Side-chain swaps in a nanobody against ribosomal protein bS16

The target is the bacterial small ribosomal subunit protein bS16.

Target sequence: MVKIRLTRVGAKNKPAYRIVAMDSREPRDGKHLEILGFYDPKTDPATIQLKEERILYWLSQGAQPTDTVLSILKRYGVWDKFLAMKKSAKSSA

Starting nanobody, numbered sequentially along the chain: QVQLQESGGGLVQAGGSLRLSCAASGRIFSIDSMGWYRQAPGKERELVATILSSGKPLYADSVRGRFTIARDNAKNTVYLQMNSLNPEDTAVYYCNANIQVPGGPLFTPYWGQGTQVTVSS

Co-folded model of the target and the binder:
């Protein structure tokens, strides 16, 4: 199973995160399949960078976002795009 | 610095049409997706339509068949043709674009300030 999760980067006491697609059997600091974005909660507003179409691809393949990633995807509008993409594919069938 | 500027909102009678435009300006290397969300008072923001970098349009069920999204990549502009409007379409419409700036490796989501659409019965 593929998960979409945060992996911590940056210096001690200055956490920032990559958003990654990752096999669920890997350790949390193990090999990732693809880097999908960057998230730094320390700024106001938080810094966010997203490979939106790659996120949508992995979601369409059944990848499961962690609760934290799901919150990010909803906040920045990506989750709604995924839901619309699913309904579009279903309607054209 | 990147900015999104919406235009074309206003008051319209039920059954009428409006065309929204949104132009992205500033230091832009490429644009991944462009689209529209809307928010009515007391409701959550919802997707209206988006057009992916591939050119594929995605629509919310509530607007499919009535609204048409198109983008002009030469002008970094997205358009929303809104036909057969009804009072339930009344909301603030926000432009959204996922934009890569020069020198940056990834895309950042940007939002406009919003344009009011009011559909009277």
């Amino acid at each position: 199973m593929v998960k979409i999760r945060l992996t911590r980067v940056g210096a001690k006491n200055k956490p920032a995160y990559r958003i990654v697609a990752m096999d669920s059997r890997e350790p949390r600091d193990g090999k990732h399949l693809e880097i999908l974005g960057f998230y730094d909660p320390k700024t106001d507003p938080a810094t966010i960078q997203l490979k939106e179409e790659r996120i949508l691809y992995w979601l369409s393949q059944g990848a499961q976002p962690t609760d934290t990633v799901l919150s990010i995807l909803k906040r920045y509008g990506v989750w709604d795009k995924f839901l619309a993409m699913k309904k579009s594919a279903k309607s054209s069938a | 610095q990147v900015q999104l500027q919406e235009s074309g909102g206003g008051l319209v009678q039920a059954g009428g049409s409006l065309r929204l435009s949104c132009a992205a300006s500033g230091r832009i290397f490429s644009i991944d997706s462009m689209g529209w969300y809307r928010q009515a008072p007391g409701k959550e923001r919802e997707l209206v339509a988006t057009i992916l970098s591939s050119g594929k349009p995605l629509y919310a069920d509530s607007v499919r068949g009535r609204f048409t999204i198109a983008r002009d990549n030469a002008k970094n502009t997205v358009y929303l043709q809104m036909n057969s409007l009804n009072p339930e379409d009344t909301a603030v419409y926000y432009c959204n674009a996922n934009i890569q700036v020069p020198g940056g490796p990834l895309f950042t989501p940007y939002w406009g300030q919003g344009t009011q659409v009011t559909v009277s019965s």

Nothing here rests on binding measurements; every structure and every effect is a prediction.

The first step was F107Y, in CDR3, and the variant was predicted to bind the target about as well as the starting design. F107 hydrogen bonded backbone to backbone with the target's strand residue L50, and tyrosine did the same. The swap kept the aromatic ring and added a hydroxyl that found no steady partner on the target. The starting design remained the current lead.

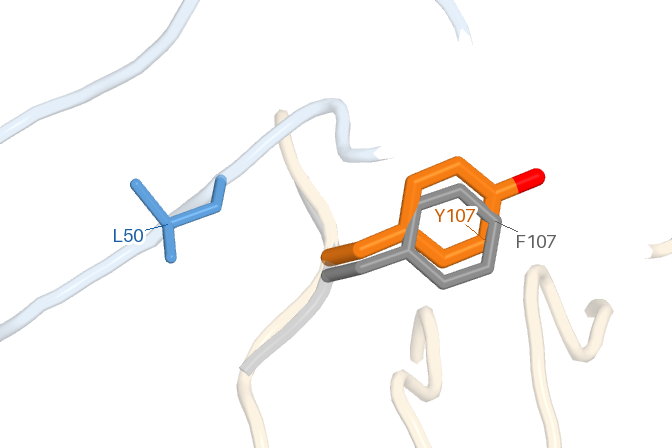
F107Y beside the target's L50, with the old side chain in gray, the new one in orange and target residues in blue. Throughout, dashed lines are the polar contacts of just the one model drawn; the description keeps to bonds found in a majority of the models.

Next came P105E, also in CDR3, with a computed gain in affinity. Neither proline nor glutamate held a steady contact with the target, and the binder's N96 lost its hydrogen bond to the target's K81, so the contacts did not explain the gain. A freer loop or the added negative charge may have helped. P105E was carried into the current lead.

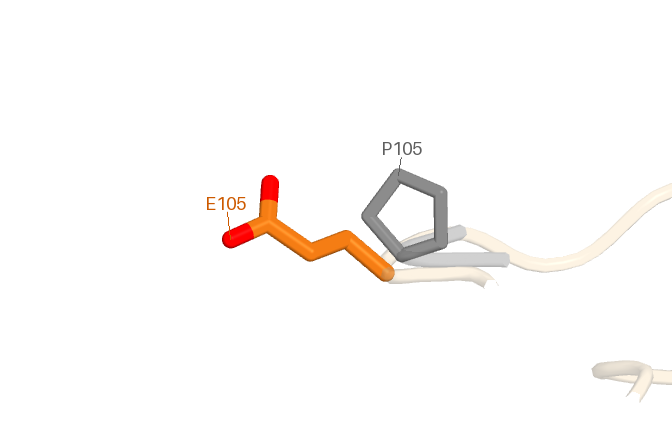
P105E, with no target residue near enough to be drawn.

The CDR3 swap N96T was expected to lose affinity for the target. N96 had only grazed the target's K81, and threonine made no lasting contact. Although the binder's N98 picked up a hydrogen bond to the target's E52, the binder's R45, L47 and N98 lost theirs to the target's R75, D80 and L50, respectively. Branching close to the backbone perhaps shifted how the nanobody sat. N96 stayed.

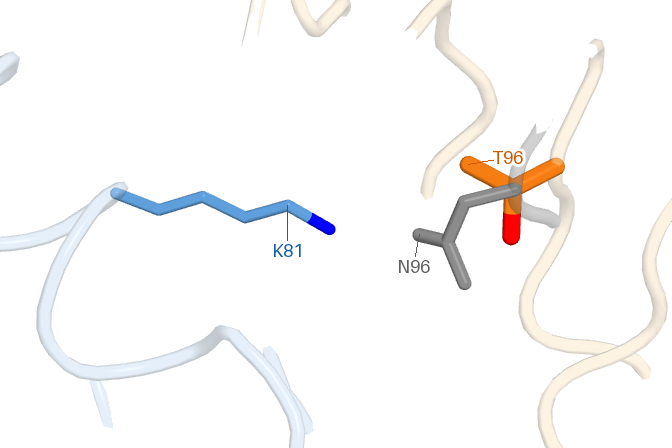
N96T and the target's K81.

For F107L, the predicted binding verdict was strongly unfavorable. Phenylalanine had supplied the backbone hydrogen bond to the target's L50, whereas with leucine the complex could not be modelled reliably, leaving no new contacts to interpret. Since tyrosine had been tolerated, this hinted that the position needed an aromatic ring and that hydrophobicity alone was not enough. The swap was dropped.

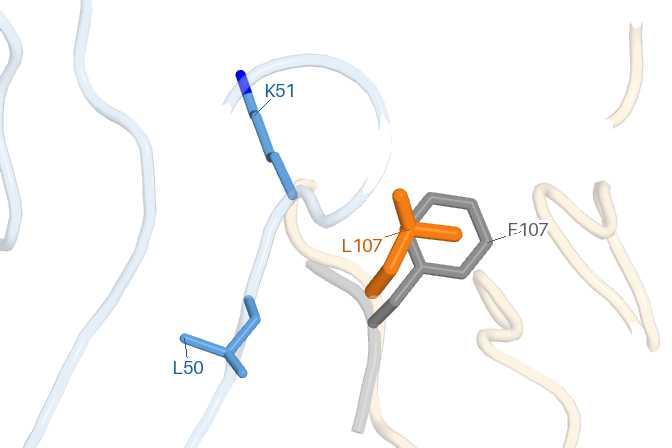
F107L with the target's L50 and K51.

Y59R, in CDR2, was compared with the current lead, and its predicted binding was judged equivalent. Tyrosine and arginine each just brushed the target's helix residue A84. Exchanging a ring for a long, positive side chain probably mattered little because the position lay at the fringe of the interface. The current lead kept Y59.

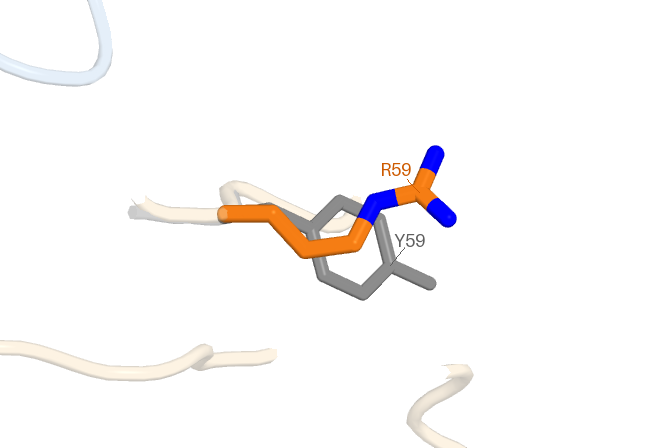
Y59R, with no target residue within drawing range.

With D32E in CDR1, predicted binding went up. Aspartate had merely sat near the like charge of the target's E52. Glutamate packed against the target's helix residues E52 and E53 and hydrogen bonded to their backbone, while the binder's N96 recovered its bond to the target's K81. The extra methylene apparently let the carboxylate reach backbone amides, which could outweigh repulsion from the acidic side chains. D32E joined the current lead.

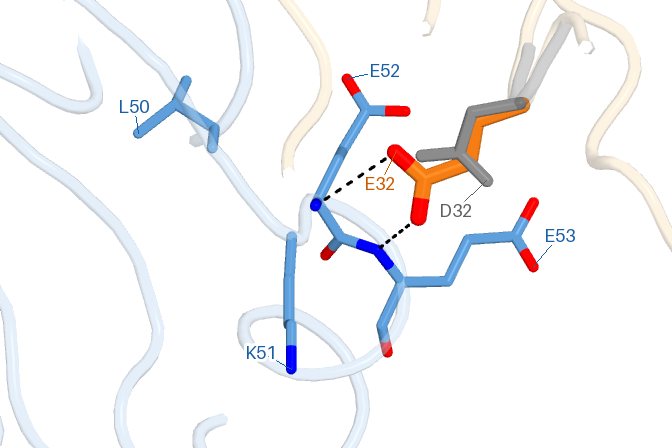
D32E with the target's L50, K51, E52 and E53.

The E32H variant was predicted to bind the target much worse. Histidine removed the like-charge pairing with the target's E52 and E53, but it also gave up glutamate's backbone hydrogen bonds and packing and formed nothing stable in their place. Those contacts seemed to be worth more than relief from repulsion, and E32 was retained.

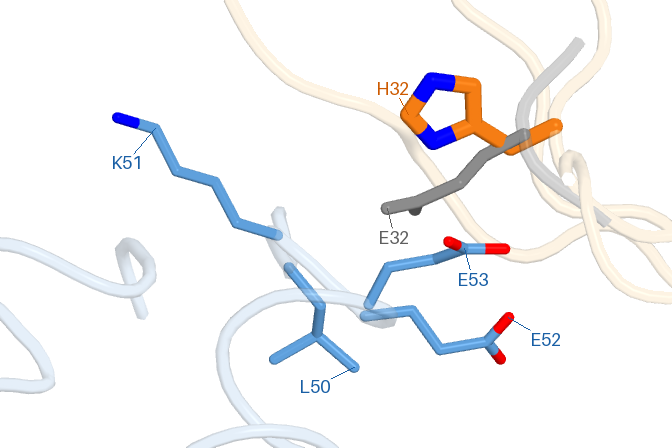
E32H with the target's L50 through E53.

N98D, in CDR3, brought a large computed loss in affinity. Asparagine had hydrogen bonded to the backbone of the target's L50. Aspartate, which has no side-chain donor, lost that bond and formed a salt bridge with the target's K81, but it also lay close to the target's E52. The salt bridge likely could not pay for confining a carboxylate beside another acid. N98 stayed in the current lead.

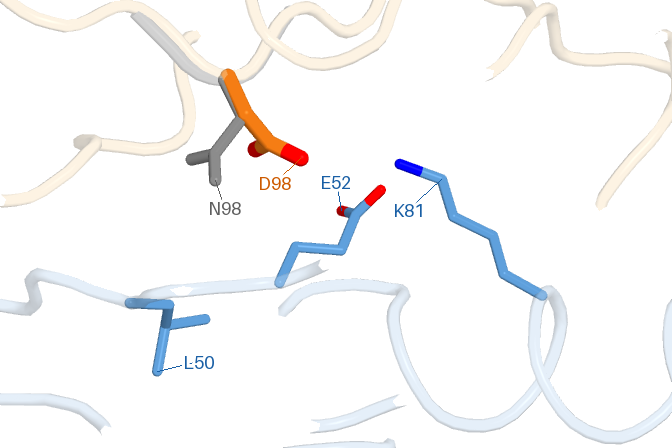
N98D among the target's L50, E52 and K81.

The N98H variant was expected to gain affinity for the target. Histidine also gave up the bond to the target's L50 backbone, but it hydrogen bonded to the target's E52 and packed against it. The L50 bond was therefore dispensable, and the contrast with aspartate suggested that this spot favored a side chain able to donate a hydrogen bond without bringing negative charge. N98H was adopted.

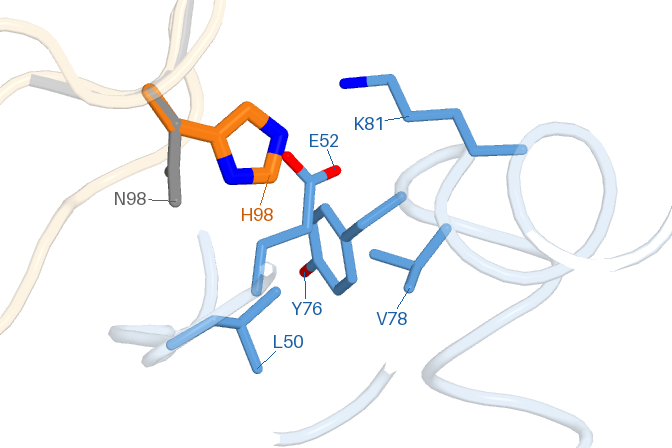
N98H surrounded by the target's L50, E52, Y76, V78 and K81.

F107Y was then tried on this updated design, and the predicted verdict was neutral. As before, either aromatic residue made the backbone hydrogen bond with the target's L50. The swaps accumulated since the first step had apparently given the hydroxyl nothing new to do, and the current lead kept phenylalanine.

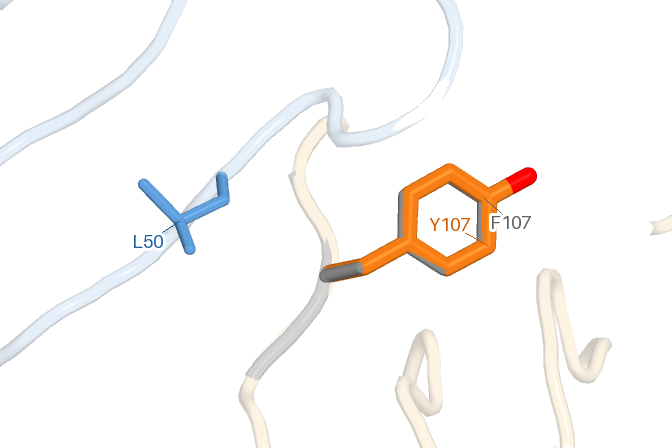
F107Y next to the target's L50.

When the CDR3 swap T108K was compared with the current lead, its modelled binding was judged worse. Threonine lightly touched the target's strand residues I48 and Q49, and lysine kept only the faint contact with I48. That small difference hardly explained the loss. Possibly a flexible, charged side chain supported the pairing with the target's strand less well than a beta-branched one. T108 was kept.

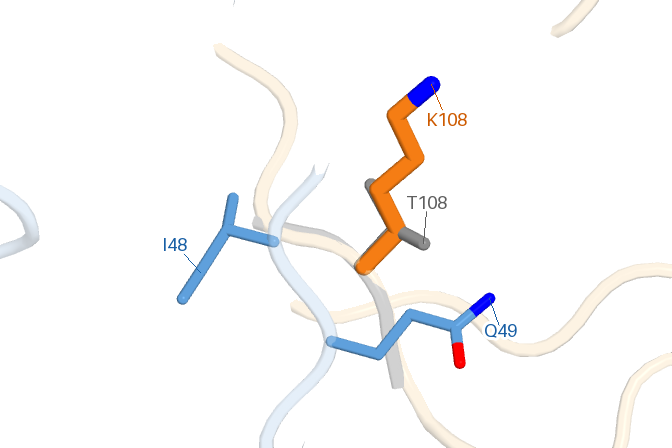
T108K with the target's I48 and Q49.

With S54G in CDR2, predicted binding stayed put. Serine had no persistent target contact, and glycine only skimmed the target's E53, while the binder's L52 began packing on the target's L56. The serine side chain seemed to contribute little, and the new packing brought no clear advantage. The swap was not carried forward.

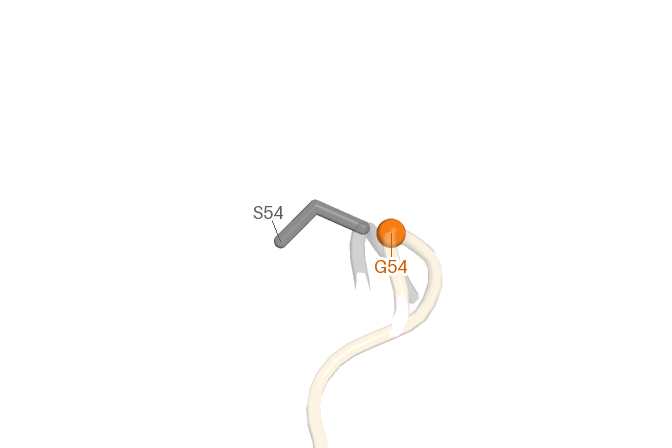
S54G, with no target residue close enough to appear.

The S33T + T50Y + F107G variant, which changed CDR1, CDR2 and CDR3 together, was predicted to bind far worse. T33 kept serine's hydrogen bonds to the target's E52 and K81 and added packing on E52 and E53. Y50 still packed on the target's K81 and now bonded to its backbone, and G107 preserved the backbone bond to the target's L50. Elsewhere, the binder's L52 gained packing on the target's E53, and the binder's L47 lost its bond to the target's D80. Removing the ring at 107 was a plausible cause given F107L, but no swap could be blamed individually. All three were discarded.

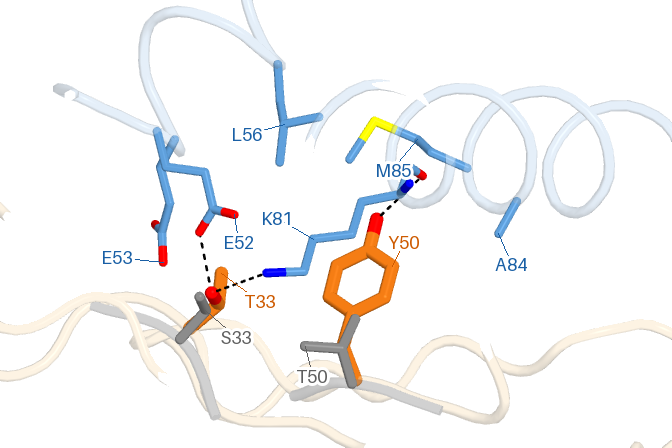
The S33T and T50Y swaps with the target's E52, E53, L56, K81, A84 and M85.

E32R gave a computed loss in affinity. Arginine formed a salt bridge with the target's E53, but glutamate's backbone hydrogen bonds and packing at E52 and E53 disappeared, as did the packing of the binder's Y37 on the target's K81. The salt bridge may explain why arginine cost less than histidine had. Even so, matching the target's charge appeared less useful than accepting hydrogen bonds from its backbone, and E32 stayed.

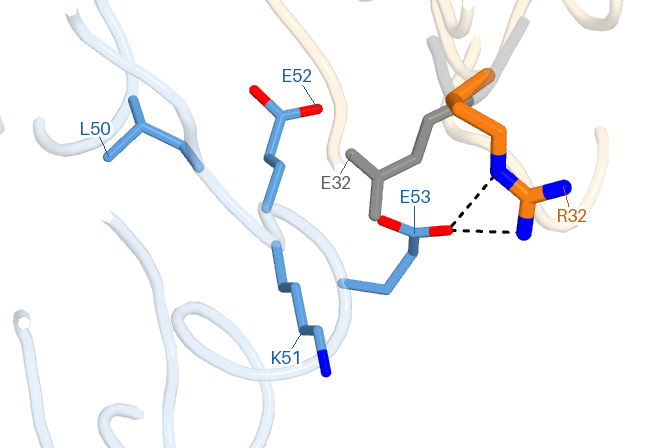
E32R with the target's L50, K51, E52 and E53.

The F107N variant was expected to lose a great deal of affinity. Asparagine kept the backbone hydrogen bond with the target's L50, so the contacts did not account for the drop. Taken with the leucine and tyrosine results, it suggested that an aromatic side chain did something more, perhaps holding CDR3 in a shape suited to binding. The current lead was unchanged.

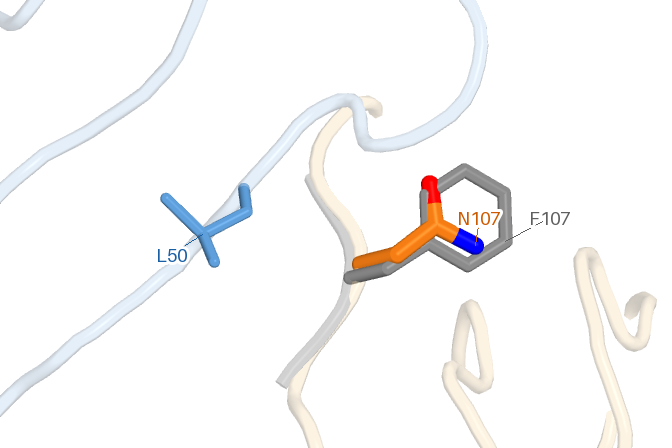
F107N beside the target's L50.

For E32P, the predicted verdict was strongly unfavorable. Proline has no side-chain acceptor, and it retained none of glutamate's contacts with the target's E52 and E53. The binder's R45 also lost its bond to the backbone of the target's K74, although the binder's L52 gained packing on the target's M85. Losing the glutamate anchor probably did the damage, possibly compounded by a stiffer CDR1. E32 was kept.

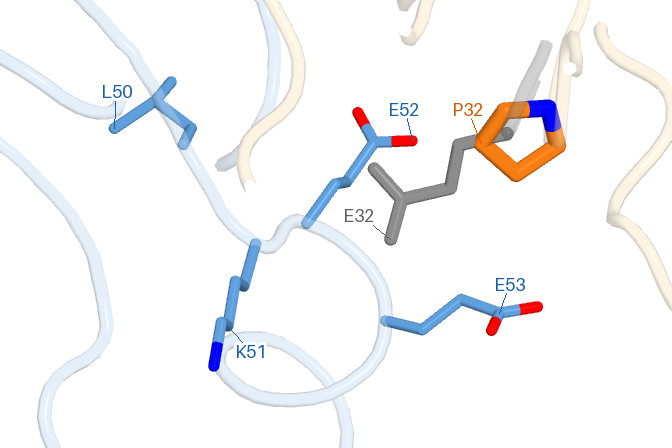
E32P with the target's L50 through E53.

The CDR3 combination G104S + F107Y + T108I was compared with the current lead, and its predicted binding was judged better. Locally, little changed: position 104 still had no steady contact, Y107 kept the backbone bond to the target's L50, and I108 brushed the target's I48 and Q49 as threonine had. Elsewhere, the binder's V101 gained packing on the target's Q49, and the binder's L58 on the target's K81 and A84. The binder's E32 and Y37 stopped packing on the target's E53 and K81, respectively. The nanobody may have settled into a better fit, but no single swap could be credited, and F107Y alone had been neutral. All three entered the current lead.

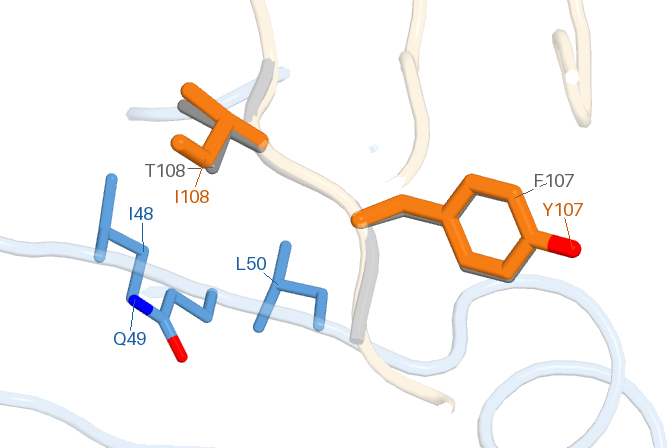
The F107Y and T108I swaps along the target's I48, Q49 and L50.

With L58I in CDR2, modelled binding stayed where it was. Leucine packed on the target's helix residues K81, A84 and M85, while isoleucine held only A84 and M85. In exchange, the binder's Y37 regained packing on the target's K81, the binder's E32 packed on the target's E53 again, and the backbone of the binder's S53 bonded to E53. These shifts seemed to cancel, and L58 stayed.

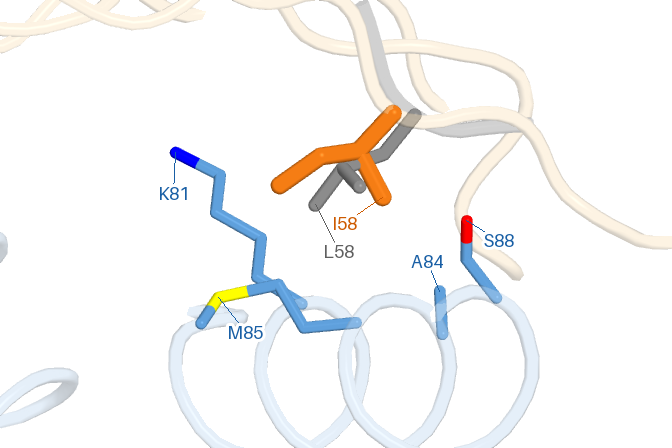
L58I against the target's K81, A84, M85 and S88.

The CDR3 variant P109Y was predicted to bind the target much worse. Proline packed on the target's I48 and Y76. Tyrosine kept Y76, traded I48 for L50 and hydrogen bonded to the target's E52. The binder's L52 and H98 gained packing too, but its L58, L106 and W111 lost theirs on the target's A84, K51 and Y76, respectively. The bulky ring probably displaced its neighbors in a spot that suited a compact, rigid residue. P109 was retained.

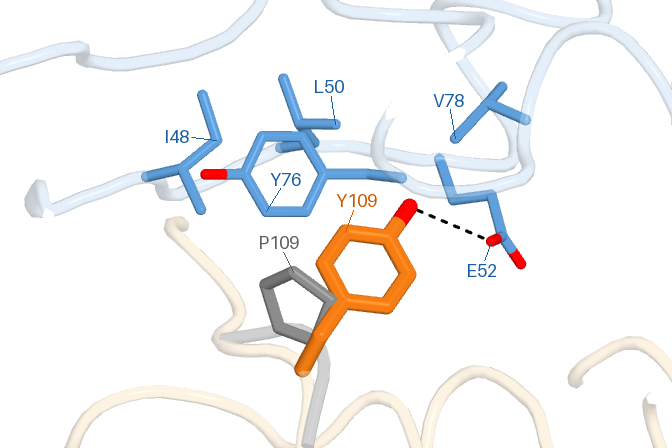
P109Y among the target's I48, L50, E52, Y76 and V78.

The best design overall was D32E + N98H + G104S + P105E + F107Y + T108I. It was predicted to bind far better than the starting nanobody, with a confidently modelled interface. In that model, E105 formed a salt bridge with the target's K51, which had not been seen when the swap was first made, and H98 packed on the target's E52 without the earlier hydrogen bond.

Final sequence: QVQLQESGGGLVQAGGSLRLSCAASGRIFSIESMGWYRQAPGKERELVATILSSGKPLYADSVRGRFTIARDNAKNTVYLQMNSLNPEDTAVYYCNAHIQVPGSELYIPYWGQGTQVTVSS

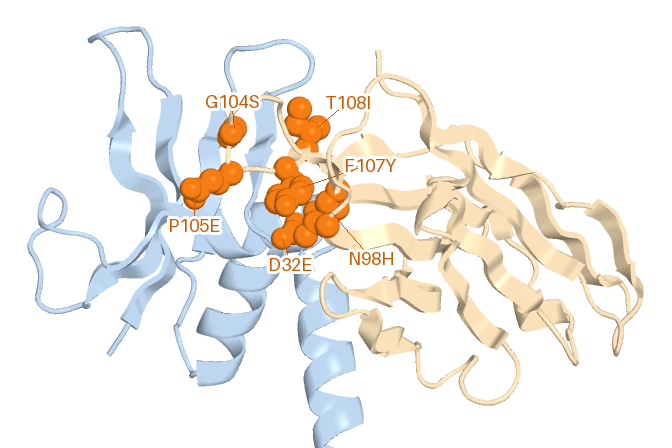
The whole final complex, with the target in pale blue, the binder in pale orange and side chains that differ from the start as orange spheres.

For this target, the predictions favor a CDR3 that pairs with the L50 backbone through an aromatic residue, phenylalanine or tyrosine, at binder position 107. Around it, they favor compact proline at 109 against the target's I48 and Y76, and glutamate at 105 near the target's K51, with the binder's V101 and L106 providing hydrophobic packing on the strand. At the target's acidic E52 and E53, they favor glutamate at binder position 32 to reach the backbone and histidine at 98 to lie against E52, alongside the binder's hydrogen-bonding S33.

On the target's helix from D80 to K87, the models favor leucine or isoleucine at binder position 58. The binder's L47, T50 and L52 also packed there, its D61 paired with the target's K87, and its Y37 and R45 bonded to the target's backbone at G77 and R75, though none of these was tested alone. Binder positions 54 and 59 tolerated the swaps tried.

The predictions argue against non-aromatic residues at binder position 107, aspartate at 98, threonine at 96, lysine at 108, a bulky ring at 109, and replacing E32 with histidine, proline or arginine. They also caution against choosing a swap for its salt bridge alone, since both N98D and E32R made one and still lost predicted affinity.